Student: The target is a putative MarR family transcriptional regulator from Bacteroidota, with this sequence: MSLNTDINQPKFRNEHQKAMINLIYSYNWLMENTRRYLDQYDLTNQQFNILRILRGAGEPLSTLQIRQRMLDKMSDTSRIVDRLVKKELVQKVVCPSDRRLVDVTISDKGRELLTILDEHESEWEQLLLHIDETEASQLNGLLDKLRNSLD
The starting binder is a 66-residue minibinder: SQELTPAQARSVIAAYRRRLRRLNRSGGDEDERKRTRAIILYLRHLLATSPEERQRYWNQFEAVLQ

Predicted complex (target, then binder):
Amino acid sequence: MSLNTDINQPKFRNEHQKAMINLIYSYNWLMENTRRYLDQYDLTNQQFNILRILRGAGEPLSTLQIRQRMLDKMSDTSRIVDRLVKKELVQKVVCPSDRRLVDVTISDKGRELLTILDEHESEWEQLLLHIDETEASQLNGLLDKLRNSLD
Amino acid sequence: SQELTPAQARSVIAAYRRRLRRLNRSGGDEDERKRTRAIILYLRHLLATSPEERQRYWNQFEAVLQ
Repeated sequence: MSLNTDINQPKFRNEHQKAMINLIYSYNWLMENTRRYLDQYDLTNQQFNILRILRGAGEPLSTLQIRQRMLDKMSDTSRIVDRLVKKELVQKVVCPSDRRLVDVTISDKGRELLTILDEHESEWEQLLLHIDETEASQLNGLLDKLRNSLD
Repeated sequence: SQELTPAQARSVIAAYRRRLRRLNRSGGDEDERKRTRAIILYLRHLLATSPEERQRYWNQFEAVLQ
């Protein structure tokens, strides 16, 4: 299937316009596929991202530090963390000497959930099986070039 | 305030010990090191099962904050 068919648009002004729309469409496509897998575990993409950030850090992080590492910086990180606390997937630690300072750590339950999701990671990678490693490397190069042209 | 189970508290202490090791290795912010040590001692105070151990950790916690 092509972009033209997928969004019912037979013409684009030029290849740059088509590429911009294709990027947006492909992002939404990936997020929807990921959302479907995460729904089985009552997780959103943003909740999953925060759990991975906390596991990867290996130490407590403030909500500011979590936000800085998120792909989607527009999210209300504090609200998402509160939902994760309610699910017992993370803990908040309020500094006993300064109640304004709050850290977040992944719980054992959160680590166990990520382990289960890692075992099913092949399903997520299957979205990319239509392109080979050389093509994926070329795509990475083009995407990096796109963002770095603004420096 | 959120109540941690003993298992959760031990896991949190382990995470803060990793932060402390990073801060010690990097020569990091003295205030952050101090807060990190204080948090660890406070959590150990909460985990303590004997009155003597509980008092010892509380005393150490207060000493770090002076």
What does the site look like, and how does the starting design sit on it?

Tutor: The target's site combines loop residues G58, E59, P60, L61, C95, P96, S97, L101 and S107 with strand residues Q91, K92, V93, D103, T105 and I106, plus V85 and D108 from helices. It therefore offers acidic groups beside nonpolar patches. On the binder, helix 1 does most of the work: Y16 packs against P60, V93 and D103 and hydrogen-bonds to D103, while R19 forms salt bridges with E59 and D103. R35 and Y42 on helix 2, and F61 and L65 on helix 3, cover C95, P96, S97 and L101. Every structure and every verdict on binding here is computed; nothing was measured at the bench.

Student: Take R to V at position 22. R22, on helix 1, packs against the target's E59 and forms a salt bridge with it. How would you characterise the effect on binding?

Tutor: Binding is predicted to suffer, so the starting design remains the incumbent. V22 has no steady contact with the target. The likely reason is charge: valine cannot pair with acidic E59.

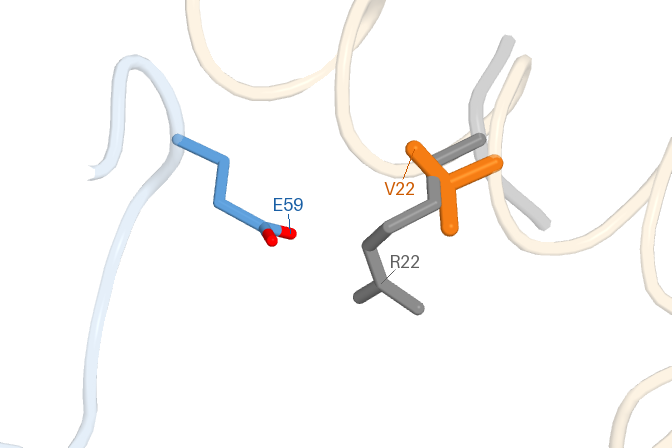
R22V in close-up, with the old side chain in gray, the new one in orange and target residue E59 in blue. In every panel, a dashed line is a polar contact in that particular model; a bond that most other predictions lack is treated as absent in the text.

Student: Next, three substitutions together: Y to F at position 16, R to W at 19 and L to F at 65. Y16 and R19 make the contacts you described, R19 also hydrogen-bonds to the backbone of P60, and L65 packs against S97. Is binding preserved, improved or reduced?

Tutor: Reduced, by a large margin in the predictions, and the incumbent stays. The model finds no placement it trusts, so new contacts can't be read. The variant gives up Y16's hydroxyl and R19's charge, either of which may matter near D103, but the trio can't be separated.

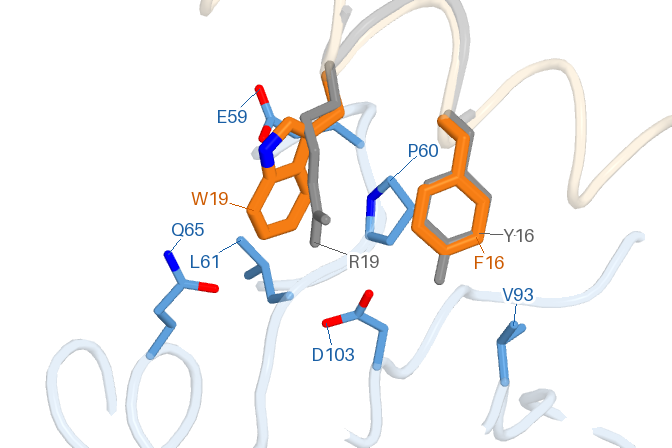
Y16F and R19W, laid onto the earlier design's pose, with target residues E59, P60, L61, Q65, V93 and D103.

Student: Now I to T at position 39, on helix 2. I39 only grazes V93, C95, P96 and D103. Does the substitution make the binder stickier?

Tutor: Yes, stickier, according to the prediction, and this variant becomes the incumbent. T39 now packs against the target's P96. A smaller, more polar side chain may simply fit better here, though one contact is thin evidence.

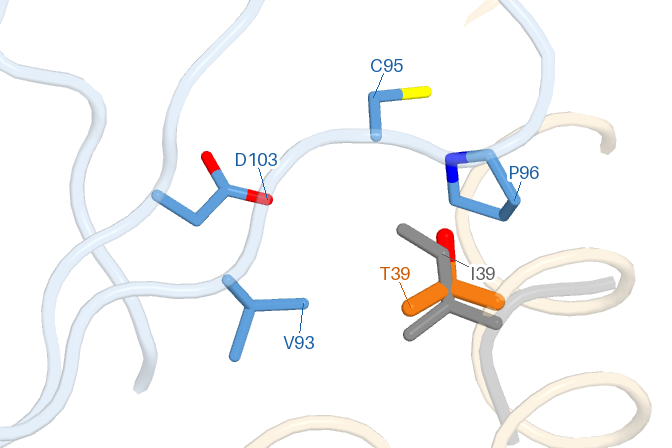
I39T in close-up, with target residues V93, C95, P96 and D103.

Student: On that new incumbent, try L to F at position 65 by itself. L65, on helix 3, packs against S97. Is the variant an improvement over the incumbent?

Tutor: No, it's a step backward in the predictions, and the incumbent holds. F65 still packs against S97, so the contacts don't explain the loss.

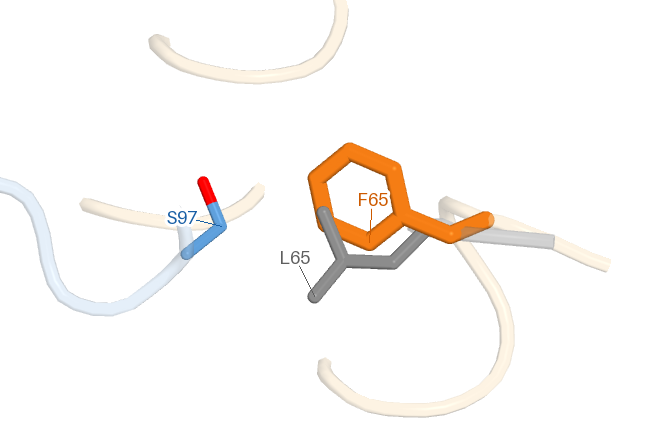
L65F in close-up, with target residue S97.

Student: What about Y to W at position 16 alone? Y16 packs against P60, V93 and D103 and hydrogen-bonds to D103. Is that a favourable change?

Tutor: Unfavourable, and strongly so as predicted; the incumbent is kept. There is again no trustworthy pose to read. One plausible factor is that tryptophan, though aromatic, is bulkier than tyrosine and lacks its hydroxyl.

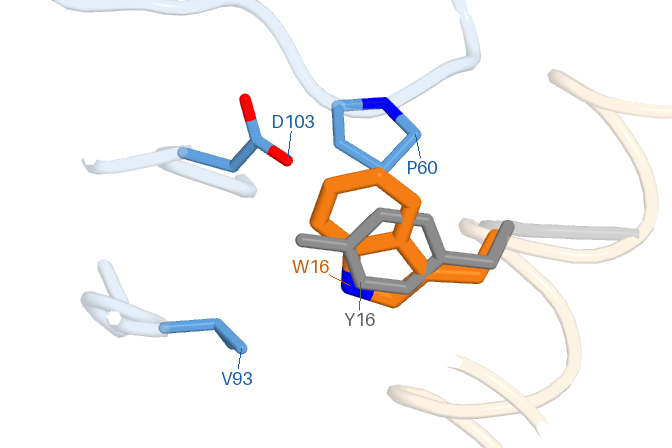
Y16W, laid onto the earlier design's pose, with target residues P60, V93 and D103.

Student: Here is another trio, all on helix 1: A to S at position 7, V to A at 12 and R to N at 18. A7 has no steady contact, and V12 packs against Q91 and V93. R18 packs against G58 and hydrogen-bonds to its backbone, but sits near the target's R111, which has the same charge. What is the effect?

Tutor: Binding is predicted to improve, and all three substitutions carry forward in a new incumbent. N18 keeps the hydrogen bond to G58's backbone, S7 grazes D108, and A12 touches Q91, V93 and T105 only lightly. Nearby, S11 gains a hydrogen bond to the backbone of I106, and A15 now packs against T105. Removing the like charge near R111 may help, but no variant isolates any of the three.

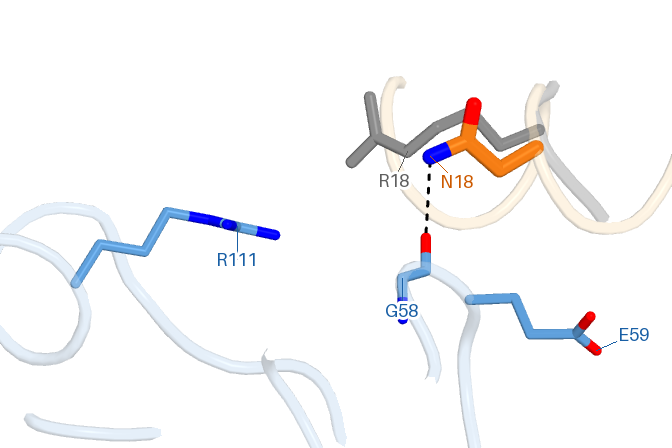
R18N in close-up, with target residues G58, E59 and R111.

Student: Y to W at position 16 comes up again, now on this incumbent. Y16 has the same contacts as before. Is binding preserved, improved or reduced?

Tutor: Reduced, again by a large predicted margin, so the incumbent stands. This time the pose is readable: W16 still packs against P60, V93 and D103, but the hydrogen bond to D103 is gone. Losing that polar link is the likeliest cause. There are shifts nearby too, with L4 moving from Q91 to V93 and S11's hydrogen bond moving from the backbone of I106 to that of D108.

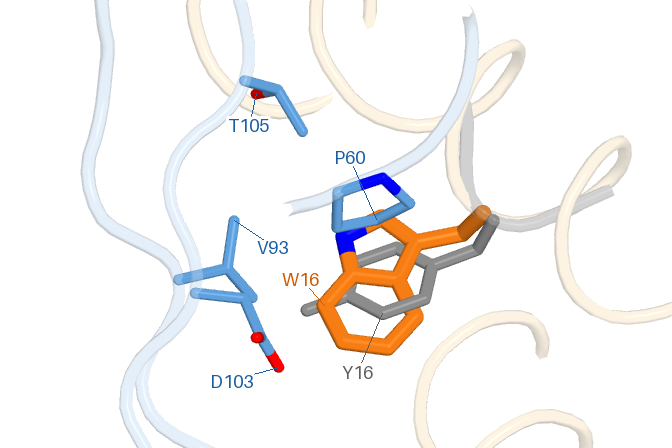
Y16W on the later design, with target residues P60, V93, D103 and T105.

Student: Consider Q to N at position 8, on helix 1, where Q8 packs against the target's Q91. Does it make the binder stickier?

Tutor: No, about equally sticky by prediction, and the incumbent is retained. N8 still packs against Q91, while Q2 now packs against V85 and S7 hydrogen-bonds to D108. Asparagine is shorter but keeps the same amide group, which may be why little changes.

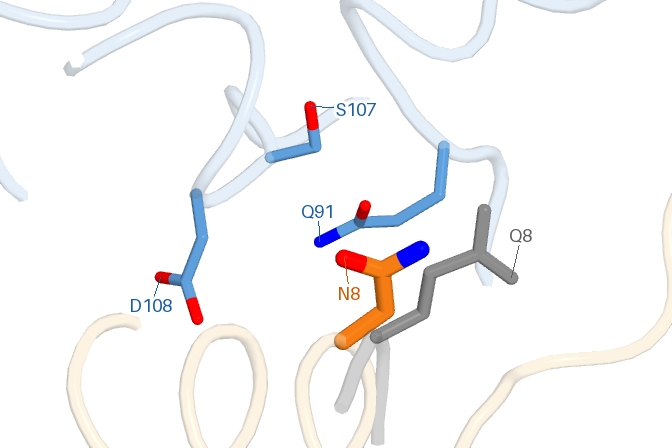
Q8N in close-up, with target residues Q91, S107 and D108.

Student: Three more together: A to E at position 12, R to Y at 19 and L to Y at 65. A12 is only lightly in contact, R19 holds E59, P60 and D103, and L65 packs against S97. Is this variant an improvement over the incumbent?

Tutor: No, it's a large step backward in the predictions, and the incumbent stays. No confident pose emerges. Tyrosine at 19 cannot supply arginine's positive charge to E59 and D103, a likely contributor, though the other two substitutions may share the blame.

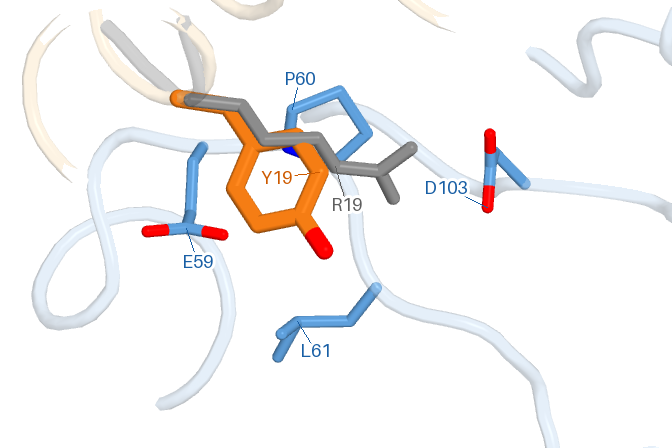
R19Y, laid onto the earlier design's pose, with target residues E59, P60, L61 and D103.

Student: And A to L at position 15, R to N at 19 and T to V at 39? A15 packs against E59, P60 and T105, R19 makes its salt bridges, and T39 packs against P96. Is the combination favourable?

Tutor: Unfavourable, and heavily so as modelled; the incumbent is unchanged. The interface can't be read with confidence. Neutral asparagine again removes the charge at 19, which may be part of it, but the shares of 15 and 39 are unknown.

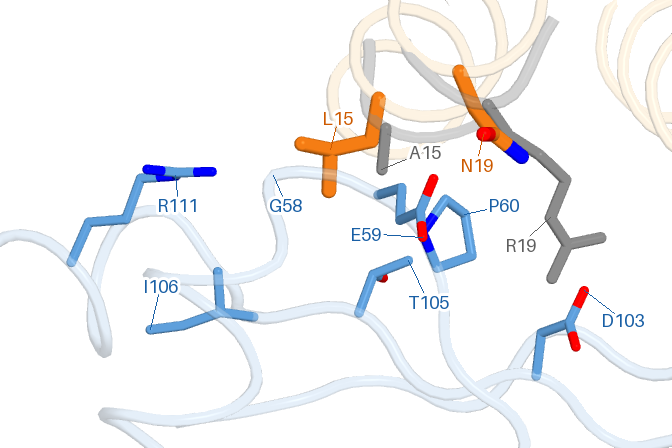
A15L and R19N in close-up, with target residues G58, E59, P60, D103, T105, I106 and R111.

Student: Now Y to I at position 16, Y to E at 42 and L to F at 43. Y16 packs and hydrogen-bonds as before, Y42 packs against P96, and L43 just brushes V93. How does this affect binding?

Tutor: Binding is predicted to suffer badly, leaving the incumbent in place. The pose is too uncertain to show new contacts. Isoleucine has neither the ring nor the hydroxyl of Y16, a probable part of the loss, but the three can't be told apart.

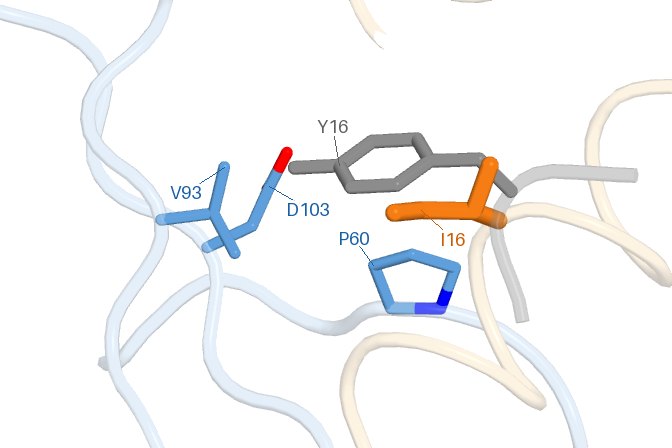
Y16I, laid onto the earlier design's pose, with target residues P60, V93 and D103.

Student: Next, A to N at position 15, R to M at 22 and R to A at 35. A15 packs against E59, P60 and T105, R22 forms its salt bridge with E59, and R35 packs against C95 and L101. Is binding preserved, improved or reduced?

Tutor: Reduced, with a large predicted drop, so nothing carries forward. N15 keeps A15's contacts, and M22 packs against E59 without the salt bridge. A35 merely grazes S97, and N18 now packs against G58. The lost charge at 22 and lost bulk at 35 are both plausible causes, not separable here.

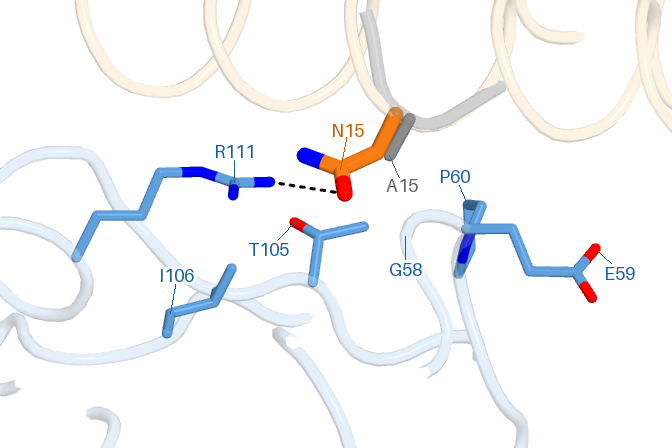
A15N in close-up, with target residues G58, E59, P60, T105, I106 and R111.

Student: Try Q to W at position 2, R to S at 35 and L to S at 65. Q2 lightly touches V85, R35 packs against C95 and L101, and L65 packs against S97. Does this make the binder stickier?

Tutor: No, much less sticky in the predictions, and the incumbent remains. W2 and S65 have no steady contact, and S35 only skims C95 and S97. S7 gains a hydrogen bond to D108 and N18 packs against G58, evidently without making up for it. Small serines probably cover too little of the surface, though the shares are unresolved.

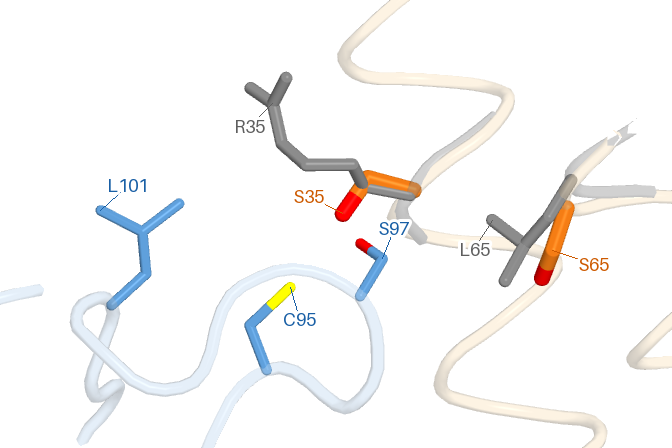
R35S and L65S in close-up, with target residues C95, S97 and L101.

Student: What of S to A at position 11? S11 hydrogen-bonds to the backbone of I106. Is the variant an improvement over the incumbent?

Tutor: No, it's on par by prediction, and the incumbent is kept. A11 cannot make that side-chain hydrogen bond and only lightly touches Q91, I106 and D108. S7 now hydrogen-bonds to D108, which may compensate.

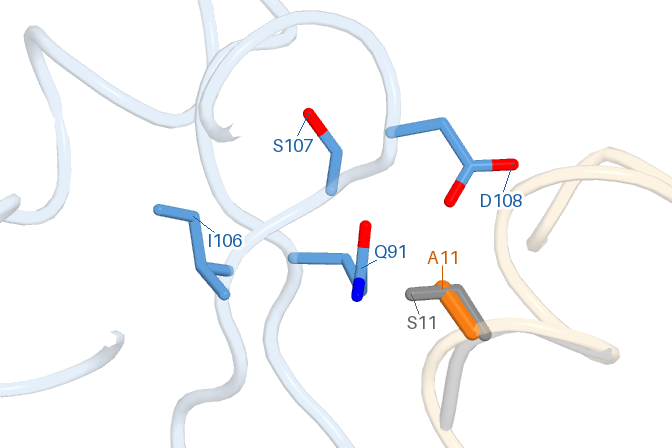
S11A in close-up, with target residues Q91, I106, S107 and D108.

Student: Back to position 8, with Q to L. Q8 packs against Q91. Is this a favourable change?

Tutor: Unfavourable, the predictions say, and the incumbent stays. L8 still packs against Q91 and its backbone hydrogen-bonds to that residue, while Q2 packs against V85. The likely drawback is a nonpolar side chain beside polar Q91, since N8, which keeps the amide, held level.

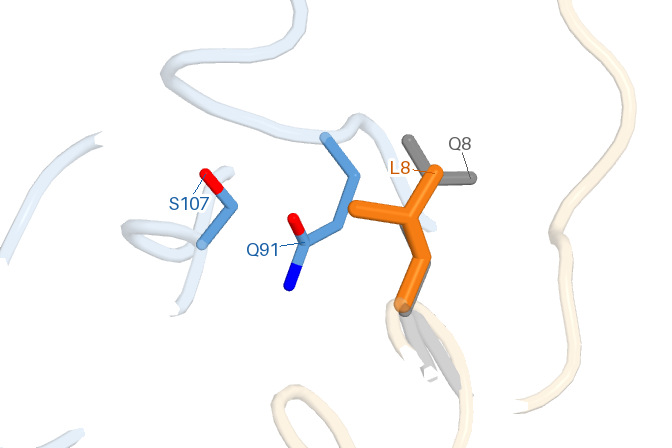
Q8L in close-up, with target residues Q91 and S107.

Student: And S to T at position 11, where S11 hydrogen-bonds to the backbone of I106? Characterise the effect.

Tutor: Binding is predicted to be essentially unaltered, so the incumbent doesn't change. T11 packs against S107 and hydrogen-bonds to D108 instead. Threonine keeps the hydroxyl, so one polar contact may stand in for another.

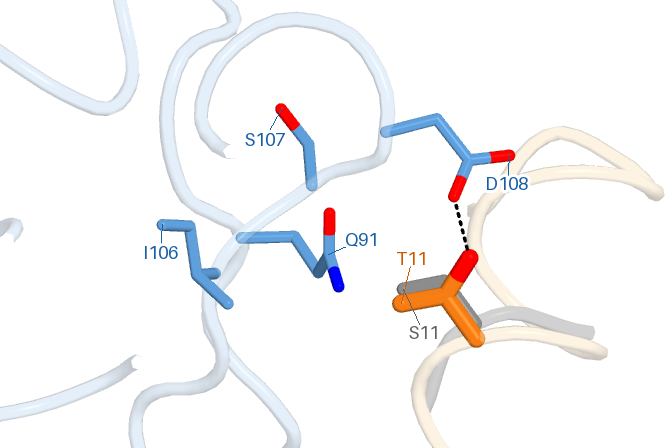
S11T in close-up, with target residues Q91, I106, S107 and D108.

Student: Then Q to N at position 2, in the loop before helix 1, where Q2 lightly touches V85. Is binding preserved, improved or reduced?

Tutor: Preserved, as far as the predictions show, and the incumbent stands. N2 has no steady contact, and there was little to lose.

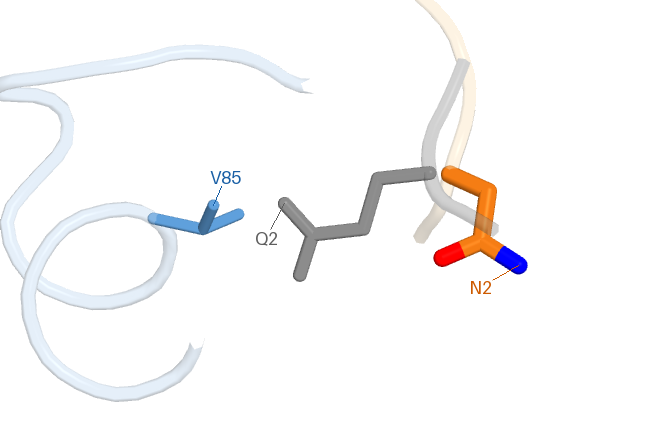
Q2N in close-up, with target residue V85.

Student: So which design comes out best overall, and what does this target want from a binder?

Tutor: The best is the incumbent carrying A7S, V12A, R18N and I39T, predicted to bind far better than the starting design: SQELTPSQARSAIAAYRNRLRRLNRSGGDEDERKRTRATILYLRHLLATSPEERQRYWNQFEAVLQ

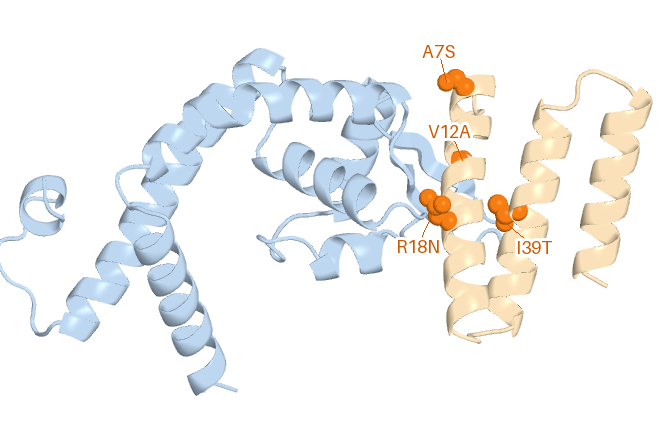
The whole final complex, with the target in pale blue, the binder in pale orange and the side chains that differ from the start as orange spheres.

Tutor: The predictions favor a helix 1 that answers the target's acidic residues. Position 16 wants tyrosine: tryptophan alone fails twice, and phenylalanine and isoleucine fail in combinations. Positions 19 and 22 want arginine facing E59 and D103. Valine at 22 is worse alone, while every neutral replacement at 19 was tried only alongside others.

At 18, asparagine keeps the hydrogen bond to G58 without arginine's charge near R111, though its own benefit is unproven. Position 8 favors a polar amide over leucine, and positions 2 and 11 tolerate modest changes.

On helices 2 and 3, threonine at 39 beats isoleucine, and leucine at 65 beats phenylalanine. Keeping R35 and Y42 looks prudent, but their replacements were tested only in groups. Above all, avoid trading away the tyrosine at 16 or the positive charges facing E59 and D103.